The target was a Dabb family protein from a Nitrospinota bacterium, possibly a single domain of it.

Target sequence: MIRHVVLFKLKEGFGPEHGKRLADALTALKGSTGGLMVECETGLDVVRGGNSYDLALNTVFRSVGDLEKYRVHPEHKKVLELIGELCSTRCAVDYEIKAG

Starting nanobody, numbered sequentially along the chain: DVQLVESGGGLVQPGGSLRLSCAASGRTDYIIANGWFRQAPGKAREFVVAINYSGGTKDAVSLEGRFTISRDNAKNTVYLQINSLRPEDTAVYYCASDVDGGVFSLDRAEDYDYWGQGTLVTVSS

All structures and binding effects described here were computed, and none should be taken as an experimental result.

The first round made the change Asp29Glu in the binder's CDR1, where the aspartate's backbone hydrogen-bonded to the target's Lys77. No effect on affinity was expected, and the starting sequence remained the working design. Glutamate made the same bond, which suggested that a slightly longer acidic side chain left the backbone undisturbed.

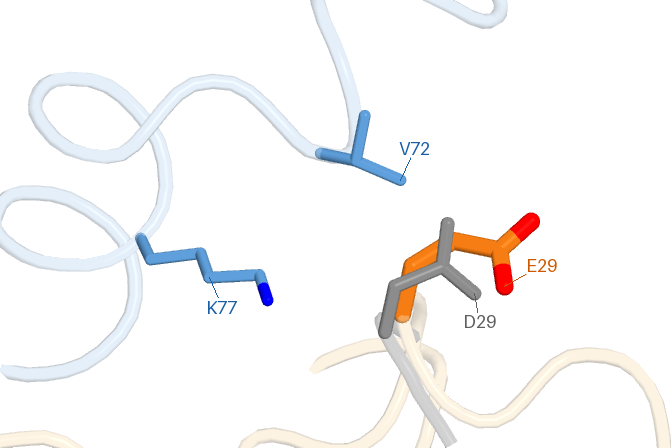
Asp29Glu near the target's Val72 and Lys77, with the old side chain gray, the new one orange and target residues blue. Each close-up shows one of several predicted models, with close polar atoms joined by dashes; the description keeps to bonds found in a majority of the models.

Round two tried Asp98Gly in CDR3, at a residue with no lasting contact with the target. The variant showed a large gain in predicted affinity and became the working design. Glycine made no contact either, but other binder residues shifted: Ile31 gained a backbone hydrogen bond to the target's Lys77, Tyr53 reached the target's Pro74, and Asp100 traded a backbone bond to the target's Arg90 for one to Arg71. Removing the side chain, or adding glycine's flexibility, may have let the loops settle more favorably.

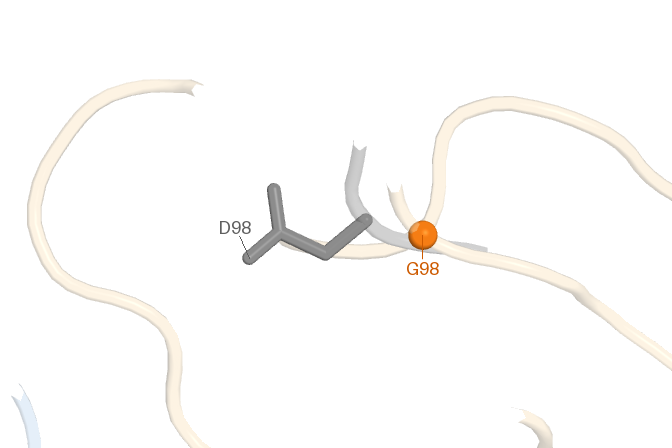
Asp98Gly, with no target residue near enough to be drawn.

Next came Val103Trp in CDR3, where valine rested against the target's Cys87, Thr89 and Arg90. In predicted binding, the working design held a large advantage over this variant. Tryptophan kept Thr89 and Arg90 but lost Cys87, and the binder's Asp100 lost its backbone bond to Arg71. The indole was probably too bulky to sit against this strand without displacing the loop.

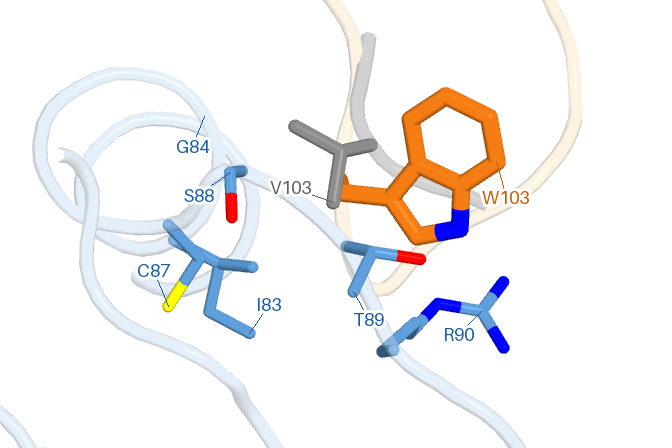
Val103Trp beside the target's Ile83, Gly84 and Cys87 through Arg90.

Round four made Ser54Asp in CDR2, where serine hydrogen-bonded to the target's Glu81 through both backbone and side chain. The change was predicted to weaken the interaction greatly and was dropped. The variant could not be placed reliably on the target, so its contacts were unknown. Replacing a small hydrogen-bond donor with an acid that would repel Glu81 was a likely cause.

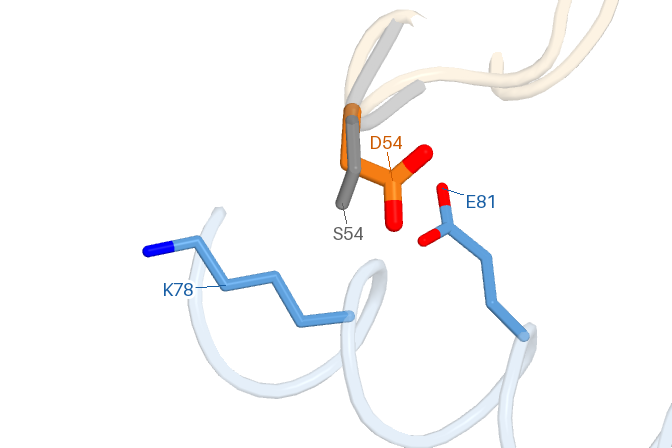
Ser54Asp laid onto the working design's pose, near the target's Lys78 and Glu81.

Asn52Leu altered another CDR2 residue, an asparagine that lay against the target's Glu81. Modelled in complex, the variant appeared to be a weaker binder and was not kept. Leucine still touched Glu81, so the contacts did not explain the loss. A polar amide may simply have been a better neighbor for the carboxylate.

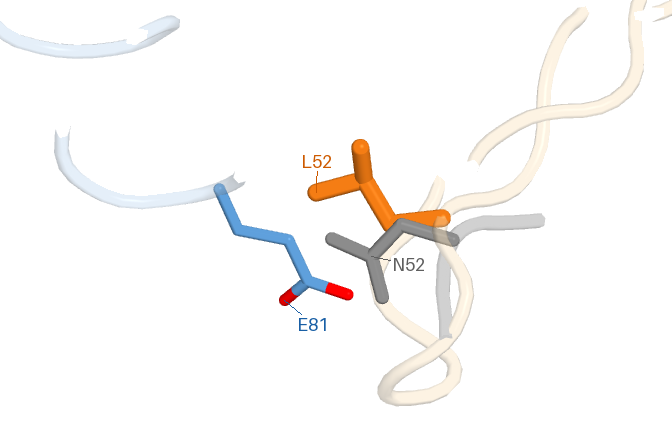
Asn52Leu beside the target's Glu81.

Round six tried Phe104Leu in CDR3. This phenylalanine had originally bonded to the target's Lys11 and covered Ile83 and Cys87 through Arg90, but in the working design it only grazed Gly84. The change was a probable impairment to modelled binding, and phenylalanine stayed. Leucine also grazed Gly84, while the binder's Val103 gained the target's Ser88 and its Ile31 lost the bond to Lys77. The ring may have mattered indirectly, by supporting the loops.

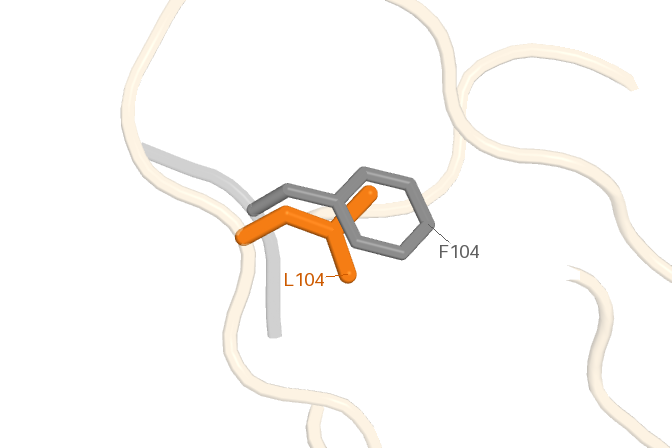
Phe104Leu, with no target residue within drawing range.

Tyr53Gln replaced a CDR2 tyrosine that leaned on the target's Pro74 and Lys77 and bonded through its backbone to Glu81. The expected effect on affinity was strongly detrimental, and the change was discarded. No trustworthy binding arrangement emerged. Glutamine presumably could not match the broad surface that a ring offered to the proline and to the lysine's hydrocarbon stem.

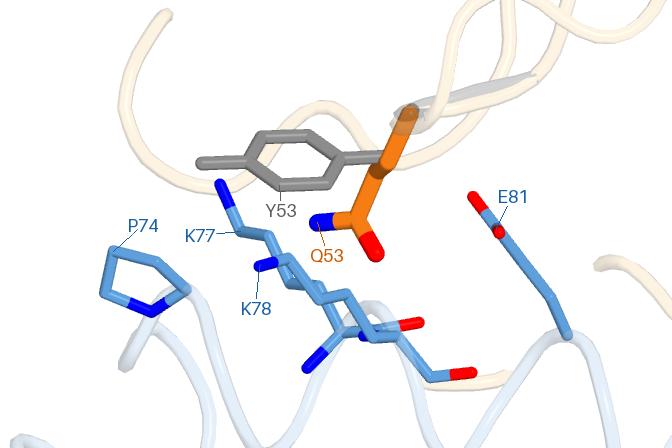
Tyr53Gln laid onto the working design's pose, with the target's Pro74, Lys77, Lys78 and Glu81.

Round eight made Asp100Ser in CDR3. The aspartate formed salt bridges with the target's Arg71 and Arg90, bonded to Arg71 through its backbone and touched Leu80. The variant suffered a large loss of predicted affinity and was set aside. Serine merely brushed Leu80, and the binder's Gly102 lost its backbone bond to Arg90. A short, neutral side chain apparently could not anchor the loop at these arginines.

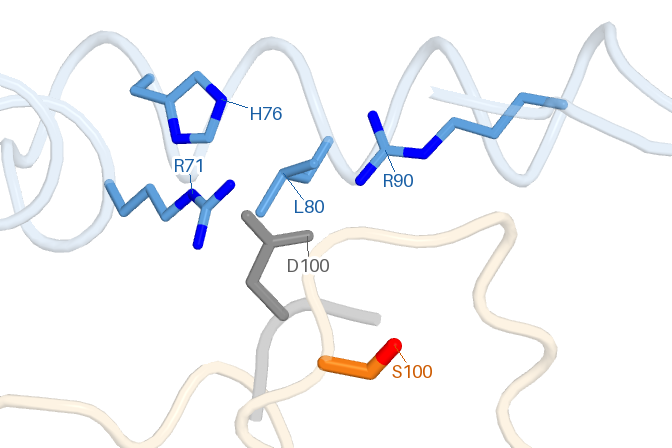
Asp100Ser among the target's Arg71, His76, Leu80 and Arg90.

Tyr53Arg returned to the binder tyrosine that contacted the target's Pro74, Lys77 and Glu81. The comparison of predicted binding favored the working design by a wide margin. As with glutamine, the variant's position on the target was uncertain. Arginine's charge may have been unwelcome near the target's lysines, but the loss of the aromatic ring was the explanation that fitted both replacements.

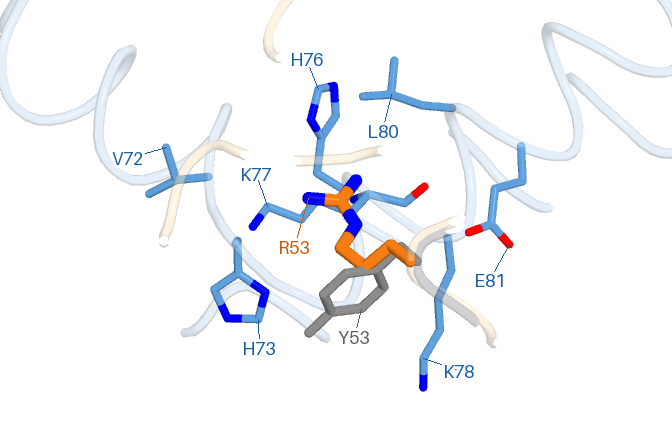
Arg in place of Tyr53, laid onto the working design's pose, near target residues including His76, Lys77, Lys78 and Glu81.

Round ten tried Asp29Phe, at the CDR1 residue whose backbone bonded to the target's Lys77. This change was expected to weaken the interaction severely, so aspartate stayed. No dependable model of the complex resulted. Since glutamate had been tolerated, the position seemed to prefer an acidic or at least polar side chain near the lysine, even though its bond came from the backbone.

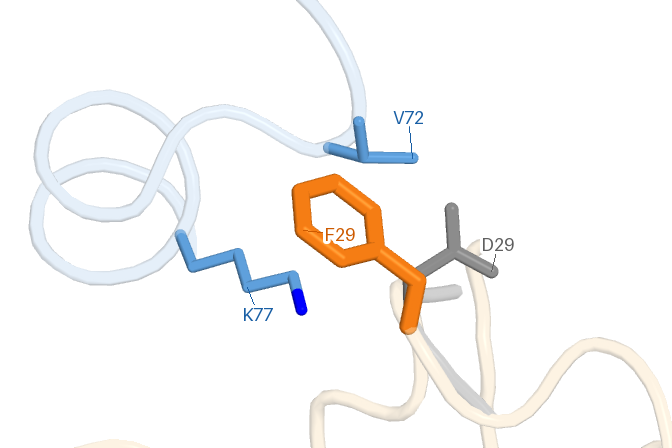
Asp29Phe laid onto the working design's pose, near the target's Val72 and Lys77.

Ser54Leu revisited the CDR2 serine that hydrogen-bonded to the target's Glu81. In the modelling, the variant looked like a far weaker binder and was rejected. It too lacked a reliable placement. Leucine carried no charge, so repulsion could not account for both results here. More likely, the site needed serine's small size, its hydroxyl, or both.

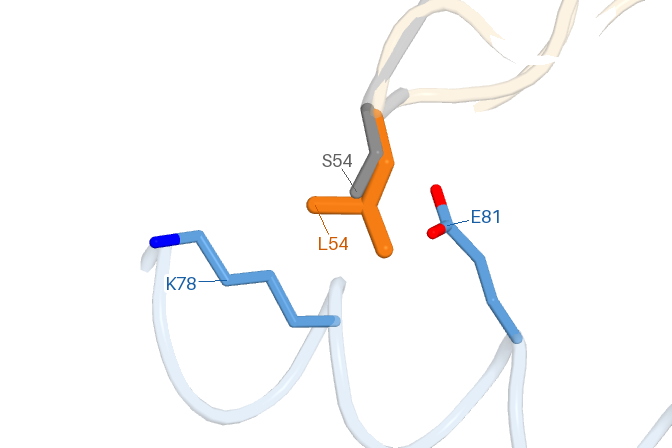
Ser54Leu laid onto the working design's pose, near the target's Lys78 and Glu81.

Round twelve made Gly102Arg in CDR3, where glycine formed a backbone hydrogen bond with the target's Arg90. This was a probable improvement in predicted binding, and it joined Asp98Gly in the working design. Arginine kept the backbone bond and added no contact of its own, while the binder's Val103 now reached the target's Ile83. Replacing glycine may have steadied the loop and seated the valine better, and nothing pointed to a direct role for the charge.

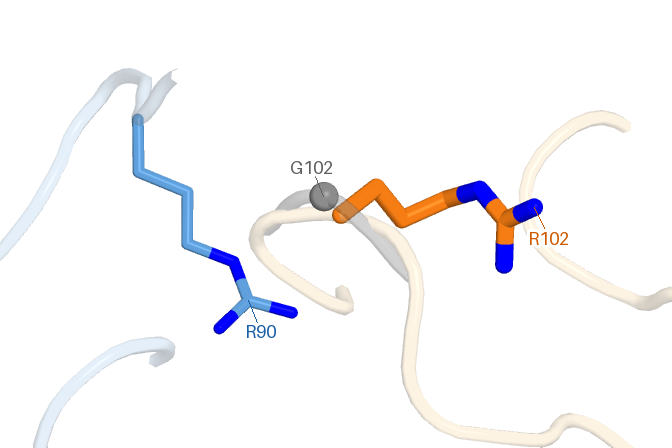
Gly102Arg beside the target's Arg90.

Asn52Tyr put an aromatic ring in place of the CDR2 asparagine next to the target's Glu81. The predicted effect on affinity was detrimental, and asparagine was retained. Tyrosine still touched Glu81, but the binder's neighboring Tyr53 lost its backbone bond to that residue and a contact it had by then made with the target's Lys78. The added bulk probably nudged CDR2 out of position.

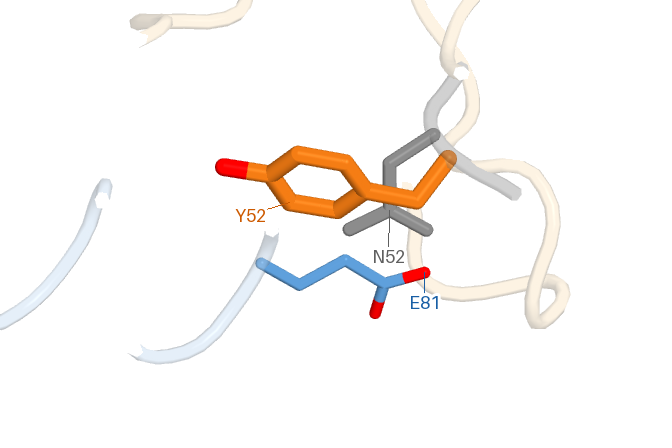
Asn52Tyr beside the target's Glu81.

Round fourteen tried Asp100Glu. In the current working design, this binder aspartate touched the target's Leu80 and formed a salt bridge with Arg90. Predicted affinity fell sharply for the variant, which was not adopted. Yet glutamate bridged to both Arg71 and Arg90 and lay against Arg71, His76 and Leu80. These richer contacts did not explain the result, though fitting a longer side chain may have strained the loop.

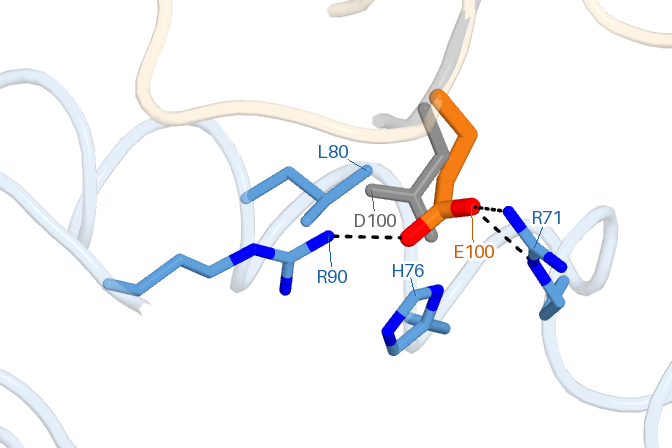
Asp100Glu among the target's Arg71, His76, Leu80 and Arg90.

Ala109Glu changed a CDR3 residue that had no persistent contact with the target. Variant and working design were about tied in predicted binding, so alanine stayed. Glutamate did not engage the target either, and the added charge presumably lay too far from the interface to matter.

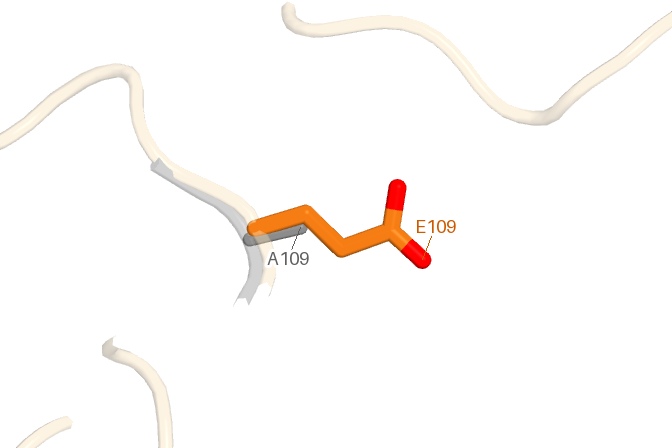
Ala109Glu, with no target residue close enough to appear.

Round sixteen made Tyr30Phe in CDR1. The tyrosine rested against the target's Val72, and the hydrogen bond it had made to Glu68 in the starting design was no longer present. The change was predicted to leave the interaction essentially alone and was not carried forward. Phenylalanine kept the Val72 contact, suggesting that the hydroxyl was dispensable.

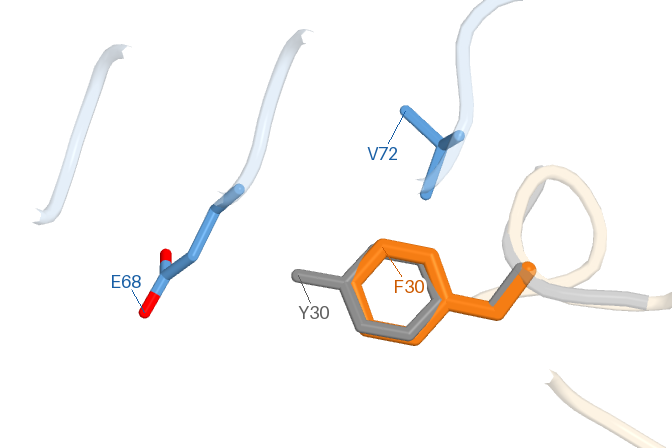
Tyr30Phe near the target's Glu68 and Val72.

Val103Ile enlarged the CDR3 valine, which now nestled against the target's Ile83, Cys87, Ser88, Thr89 and Arg90. The modelled variant appeared to bind much more weakly, and valine was kept. Isoleucine held Cys87, Thr89 and Arg90 but lost Ile83 and Ser88. Together with the tryptophan result, this implied a snug site with no room for even an extra carbon.

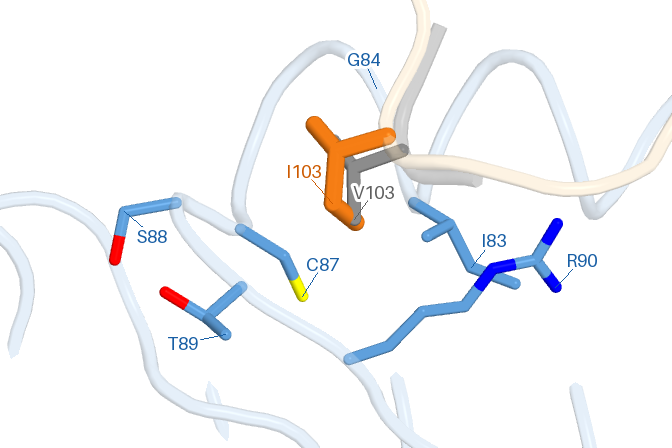
Val103Ile beside the target's Ile83, Gly84 and Cys87 through Arg90.

Round eighteen tried Asn52Gly, removing the CDR2 side chain that lay against the target's Glu81. This was a probable major impairment to computed binding, and the working design stood. Glycine hardly reached Glu81 and may have loosened the loop. With leucine and tyrosine also disfavored, the position seemed to need a modestly sized polar side chain.

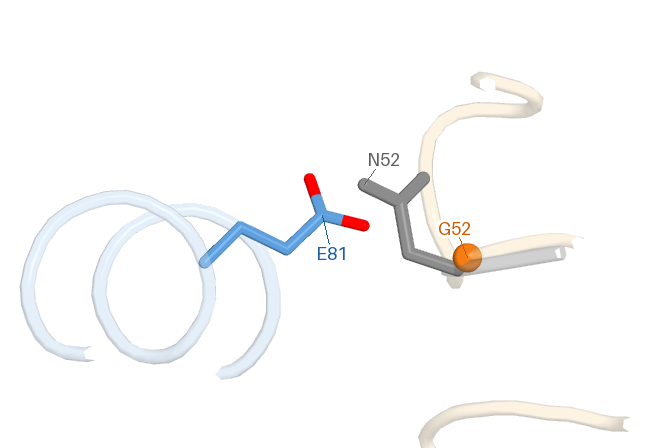
Asn52Gly beside the target's Glu81.

Asp100Asn put an amide in place of the CDR3 carboxylate that paired with the target's Arg90 beside Leu80. The expected effect on affinity was heavily detrimental, and the change was dropped. Asparagine kept Leu80 but offered Arg90 only a hydrogen bond, while the binder's Tyr53 and Val103 lost the target's Lys78 and Ile83, respectively. Alongside serine and glutamate, this suggested that both aspartate's charge and its length mattered.

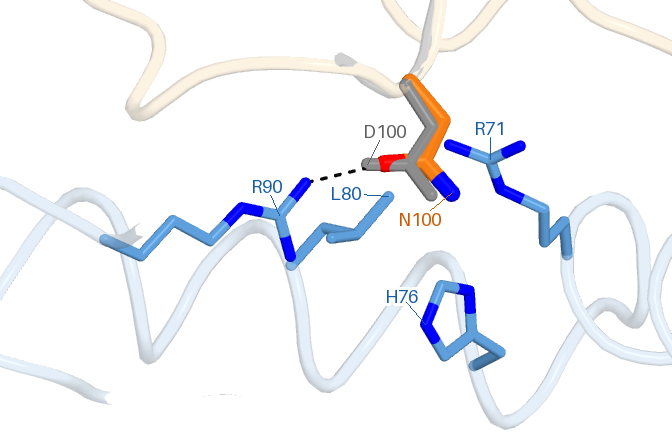
Asp100Asn among the target's Arg71, His76, Leu80 and Arg90.

The best design overall carried Asp98Gly and Gly102Arg. It was predicted to bind far better than the starting nanobody, and its interface was modelled with confidence.

Final sequence: DVQLVESGGGLVQPGGSLRLSCAASGRTDYIIANGWFRQAPGKAREFVVAINYSGGTKDAVSLEGRFTISRDNAKNTVYLQINSLRPEDTAVYYCASGVDGRVFSLDRAEDYDYWGQGTLVTVSS

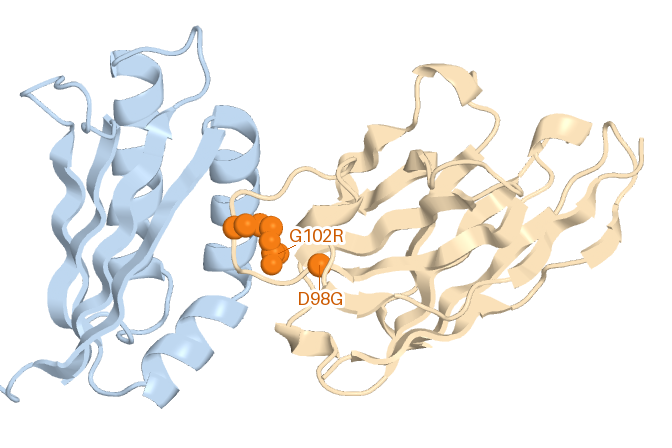
The whole final complex, with the target pale blue, the binder pale orange and the changes Asp98Gly and Gly102Arg marked by orange spheres.

The predictions favored a binder that held both the target's helical surface around Lys77, Leu80 and Glu81 and the nearby strand bearing Arg90. In CDR1, that meant backbone bonds from Asp29 and Ile31 to the target's Lys77, with Ile32 against Lys77 and Leu80. Either acid served at binder position 29, and either tyrosine or phenylalanine at 30, against the target's Val72. In CDR2, they favored the compact, polar Asn52 and Ser54 at the target's Glu81, and the aromatic Tyr53 across Pro74, Lys77 and Lys78. In CDR3, they favored aspartate specifically at 100 to pair with the target's Arg90, a backbone bond from 102 to the same arginine, and nothing larger than valine at 103.

Both predicted gains came from residues whose side chains made no evident contact with the target, Gly98 and Arg102, so loop shape appeared to be the most promising thing to adjust. The predictions argued against a bulky hydrophobe at binder position 29, greasy, acidic or missing side chains facing the target's Glu81, removing the rings at binder positions 53 and 104, and even the conservative swaps Asp100Glu, Asp100Asn and Val103Ile.